# Binding the sheet and loops of ribosomal protein uS11

The binder covers a stretch of beta sheet on small ribosomal subunit protein uS11 from Pelodictyon phaeoclathratiforme, where a methionine and a tryptophan lie among lysines and polar loops. All structures and outcomes here are computed predictions, untested by experiment.

Target: MATISKKKKKVKVTPEGAVHIKASFNNIMVTITDLQGNTVSWSSAGKNGFKGSKKNTPYASQITSEAAAKEAYDLGMRHVNVFIKGPGAGRDAAIRALQGAGLDVRTIKDITPLPHNGCRPPKRRRV

Starting minibinder, 94 residues: GDFEELAALKARIYNRLVELAGEERMGLFEIEVYYDEDDGDPRLRIIFFDLDGEPDFEQIFLANMLDEFDDENVDALAQFFVDMVEDDEAAHNQ

Each trial edits the binder, starting from the best design so far, and is compared with that design.

## Trial 1

Binder Asp2 grazes target Lys8, while the other edited positions lack steady contacts. How would a binder carrying D2E+A7L+E58S+D75A fare?

Result: Likely on par, so the edits are dropped. Glu2 loses the contact, Ser58 brushes target His116 and Asn117, and the binder shifts position without evident benefit.

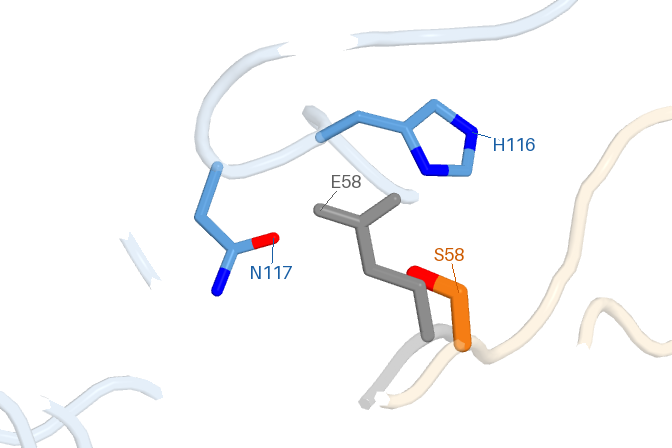
E58S near target His116 and Asn117, with the old side chain gray, the new one orange and target residues blue. Only one of the repeated predictions is pictured each time, with dashes for its possible hydrogen bonds; a bond that most other predictions lack is treated as absent in the text.

## Trial 2

In the binder's loops, Asp50 has no steady partner, Pro55 grazes target Lys85 and Leu62 rests on target Asn38. Is D50T+P55V+L62M predicted to be an improvement?

Result: No, roughly equal, and nothing is kept. Met62 still meets target Asn38, suggesting that either hydrophobic side chain fits.

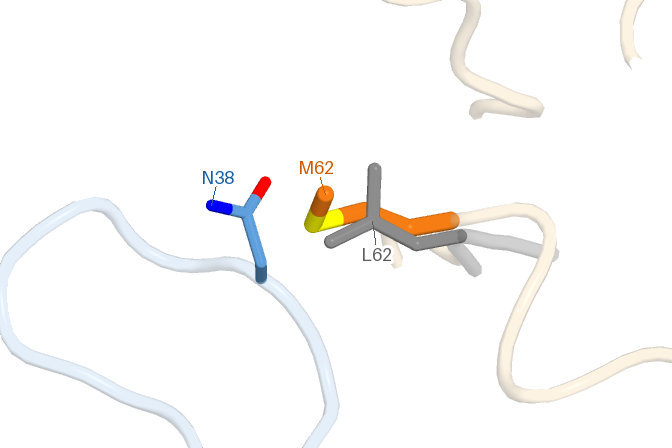
L62M beside target Asn38.

## Trial 3

Binder Glu68 forms salt bridges with target Lys10 and Lys47, Phe69 lies against target Trp42, and Asp2 grazes target Lys8. Is D2E+E68D+F69M favourable?

Result: Neutral in the prediction, and not retained. The shorter Asp68 loses both bridges, while Met69 still covers target Trp42. New contacts with the target's tail may compensate.

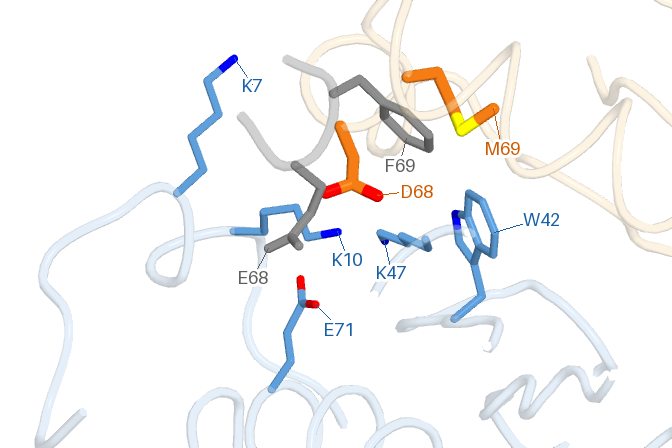
E68D+F69M with target Lys10, Trp42, Lys47 and Glu71.

## Trial 4

Binder Leu62 and Asp67 touch target Asn38 and Lys7 respectively. Asp83, in the fourth helix, hydrogen-bonds to target Asn27 and pairs with target Lys55. Does L62H+D67Q+D83H leave binding intact?

Result: No, it impairs predicted binding and is dropped. His83 keeps the hydrogen bond but loses the salt bridge, His62 leaves target Asn38, and Gln67 makes only glancing contacts. Lost charge pairing and looser packing may both contribute.

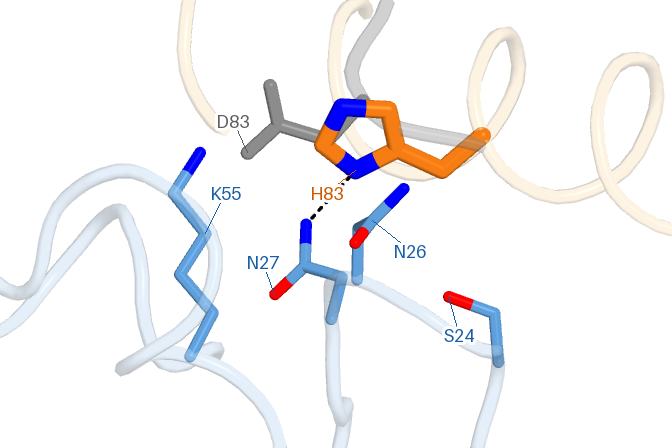
D83H with target Asn26, Asn27 and Lys55.

## Trial 5

Binder Glu30 lacks steady contacts, Pro55 and Asn64 skim target lysines, and Glu68 bridges to target Lys10 and Lys47. How would E30R+P55V+N64S+E68D fare?

Result: Likely better, and this becomes the best design so far. Asp68 keeps only the bridge to target Lys10, Val55 and Ser64 remain peripheral, and Arg30 finds no partner. These contacts do not explain the gain.

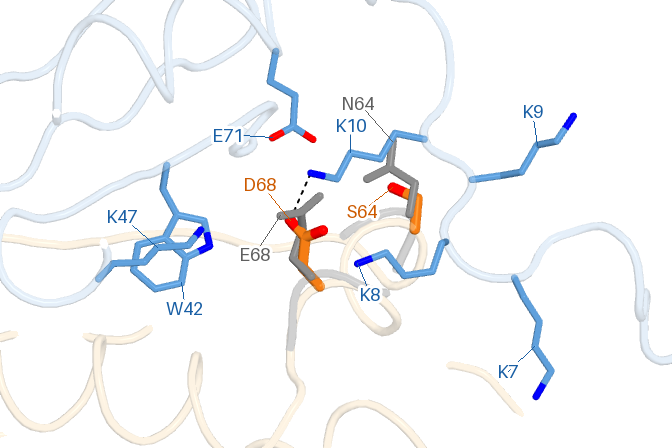
E68D+N64S near target Lys9, Lys10, Lys47 and Glu71.

## Trial 6

Binder Leu62 and Met65 rest on target Asn38 and Val40 respectively, while Gly27 has no steady contact. Is G27E+L62M+M65L predicted to improve the design?

Result: No, about equal, so it is set aside. Met62 holds its place and Leu65 moves to target Lys10 and Thr39, perhaps an even trade of packing.

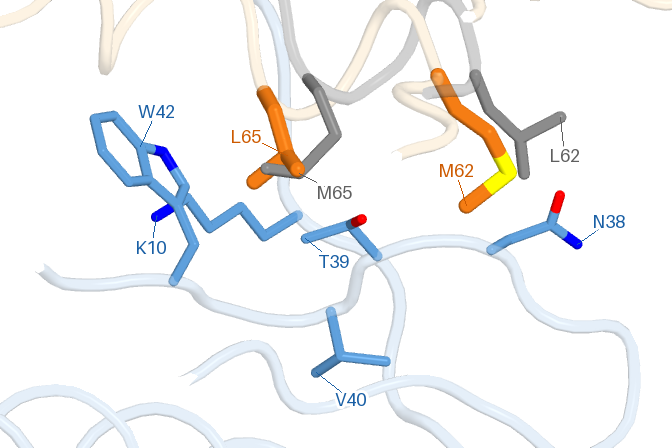
M65L+L62M with target Lys10, Asn38, Thr39 and Val40.

## Trial 7

Binder Met65 touches target Val40 and Met84 touches target Lys22, while Asp2 and Glu58 have no steady partners. Is D2E+E58S+M65L+M84L a favourable change?

Result: Predicted to be neutral, and not kept. Glu2 pairs with target Lys8, Leu65 moves to target Thr39, and Leu84 preserves its contact. A salt bridge to a presumably flexible loop may add little.

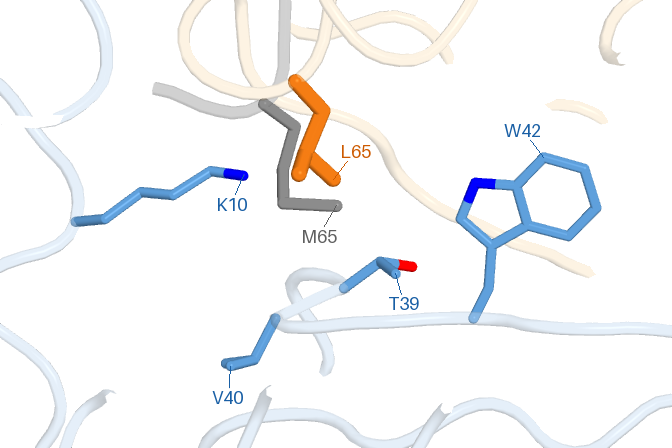
M65L near target Thr39 and Val40.

## Trial 8

Binder Asp36 makes no steady contact, while Leu62 and Met84 lean on target Asn38 and Lys22. Does D36N+L62M+M84L leave binding intact?

Result: Yes, predicted binding improves slightly, and the edits carry forward. Their contacts are unchanged, and both hydrophobic swaps also appear in neutral trials, so the cause is unclear.

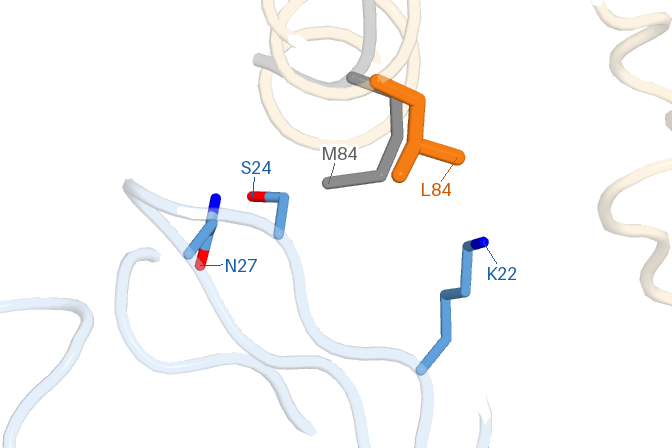
M84L with target Lys22, Ser24 and Asn27.

## Trial 9

Binder Phe61 covers target Thr39 and Trp42, and Phe80 nestles against target Lys22, Asn27, Ile28 and Met29. Binder Asp87 hydrogen-bonds to target Ser24 and the Phe25 backbone, while binder His92 lacks a partner. How would F61L+F80Q+D87Q+H92Y fare?

Result: Likely far worse, and it is discarded. Leu61 loses target Trp42 and Gln87 loses target Phe25. Gln80 makes new hydrogen bonds and Tyr92 reaches target Lys123, but these probably cannot replace the lost aromatic packing and loop contacts. No single edit can be blamed.

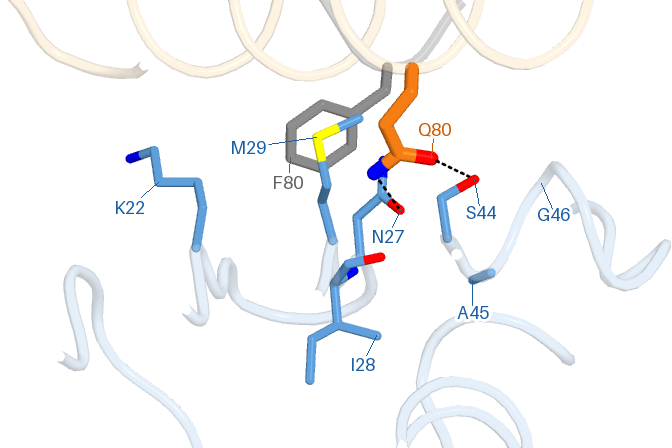
F80Q among target Lys22, Asn27, Ile28, Met29 and Ser44.

## Trial 10

Binder Asp2, Asp70 and the second-strand residues Ile47 and Phe48 make no steady target contact. Is D2E+I47T+F48H+D70T predicted to be an improvement?

Result: Yes, and it becomes the best design so far. The new residues also lack steady contacts, so any effect may be indirect, perhaps through the binder's own fold.

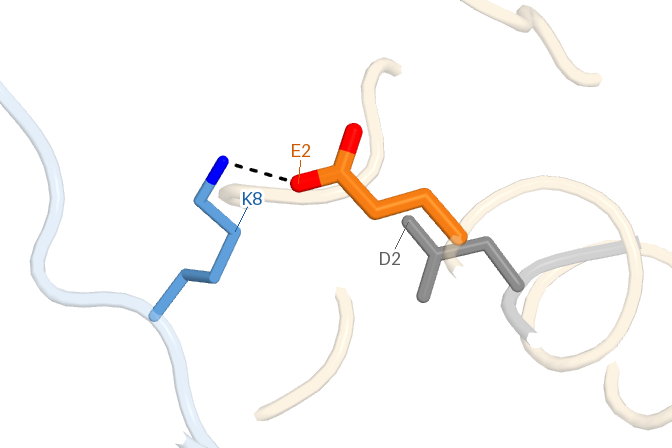
D2E with target Lys8.

## Trial 11

Binder Gln59 hydrogen-bonds to target Thr31, Phe61 and Phe69 press on target Trp42, and Asp87 holds target Ser24 and Phe25. Is Q59F+F61W+F69A+D87S favourable?

Result: No, it is predicted to be strongly unfavourable and is dropped. Phe59 and Trp61 both touch target Trp42, but Ala69 no longer reaches it. Hydrogen bonds to target Thr31 and Ser24 vanish, as does binder Ile60's backbone pairing with target Thr39. The larger rings may displace the binder's third strand.

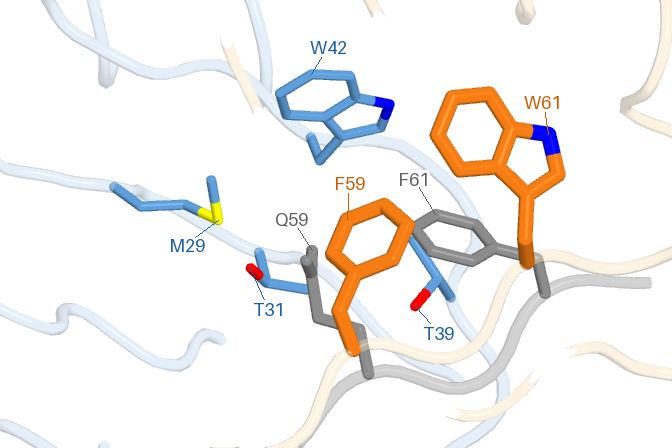
Q59F+F61W with target Met29, Thr31, Thr39 and Trp42.

## Trial 12

Binder Asp56 bridges target Lys22 and Lys85, and Asp68 now engages target Trp42 and Lys47. Binder Ser64 skims target Lys10, and Leu6 has no steady partner. Does L6F+D56E+S64N+D68E leave binding intact?

Result: No, predicted binding suffers greatly, and the edits are rejected. Glu56 loses the bridge to target Lys85. Asn64 and Glu68 gain contacts, but binder Phe69 and Asn73 leave target Trp42. The longer side chains may upset the spacing, although Asn64 and Glu68 merely restore starting residues.

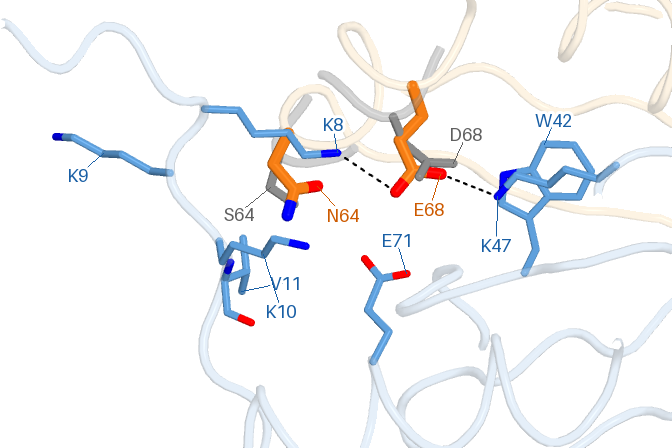
D68E+S64N near target Lys8, Val11, Trp42 and Lys47.

## Trial 13

Binder Met65 lies against target Lys10 and Val40, while Ala7 and Asp50 lack steady contacts. How would A7L+D50T+M65L fare?

Result: Likely worse, so it is not kept. Leu65 again exchanges target Val40 for Thr39. The same exchange occurs in neutral trials, so it does not by itself explain the decline.

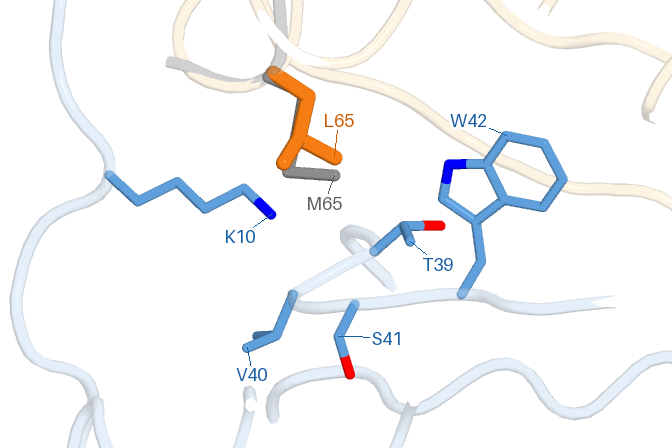
M65L with target Lys10, Thr39 and Val40.

## Trial 14

Binder Ile60 pairs through its backbone with target Thr39, while Ala63 and Ala91 have no steady partners. Is I60T+A63Q+A91D predicted to be an improvement?

Result: No, a slight step backward, and it is dropped. Thr60 keeps the pairing, Gln63 grazes target Lys7 and Asp91 bridges to target Arg126. Binder Asp83 loses its bridge to target Lys55, which may outweigh that gain.

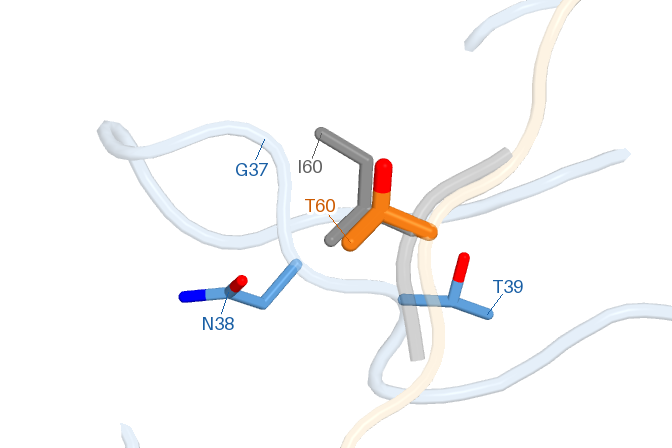
I60T beside target Gly37, Asn38 and Thr39.

## What does this target want from a binder?

The overall best design comes from trial 10 and is predicted to be far better than the start. It combines E30R+P55V+N64S+E68D, D36N+L62M+M84L and D2E+I47T+F48H+D70T.

Final design: GEFEELAALKARIYNRLVELAGEERMGLFRIEVYYNEDDGDPRLRITHFDLDGEVDFEQIFMASMLDDFTDENVDALAQFFVDLVEDDEAAHNQ

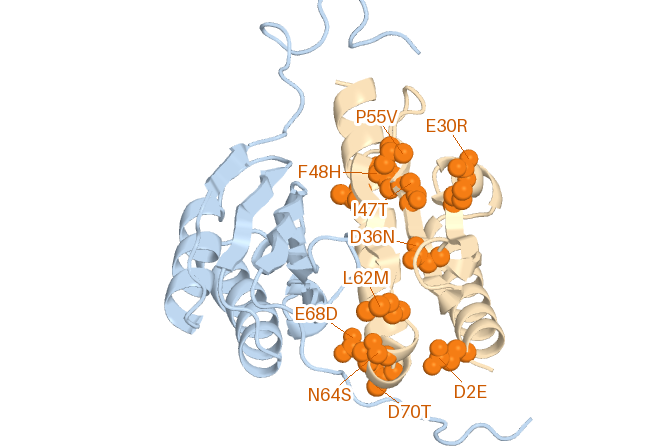
The final complex, with the target pale blue, the binder pale orange and side chains that differ from the start as orange spheres.

The predictions favour keeping the central interface and editing around it. Phenylalanines at binder positions 57, 61, 69 and 80 cover the patch around target Met29 and Trp42. The backbone at binder position 60 pairs with target Thr39, beside a polar Gln59 that bonds to target Thr31. Short acidic side chains suit the rim: binder Asp56, Asp68 and Asp83 meet target lysines, and Asp87 holds target Ser24 and Phe25. Leucine or methionine serves at binder positions 62 and 84, while methionine at 65 reaches target Val40.

The predictions disfavour combinations that remove the central rings, crowd the paired strand, or lengthen or neutralise the rim aspartates. Because every edit comes in a group, these preferences are inferences, and extra contacts with the target's tails are no sign of a better design.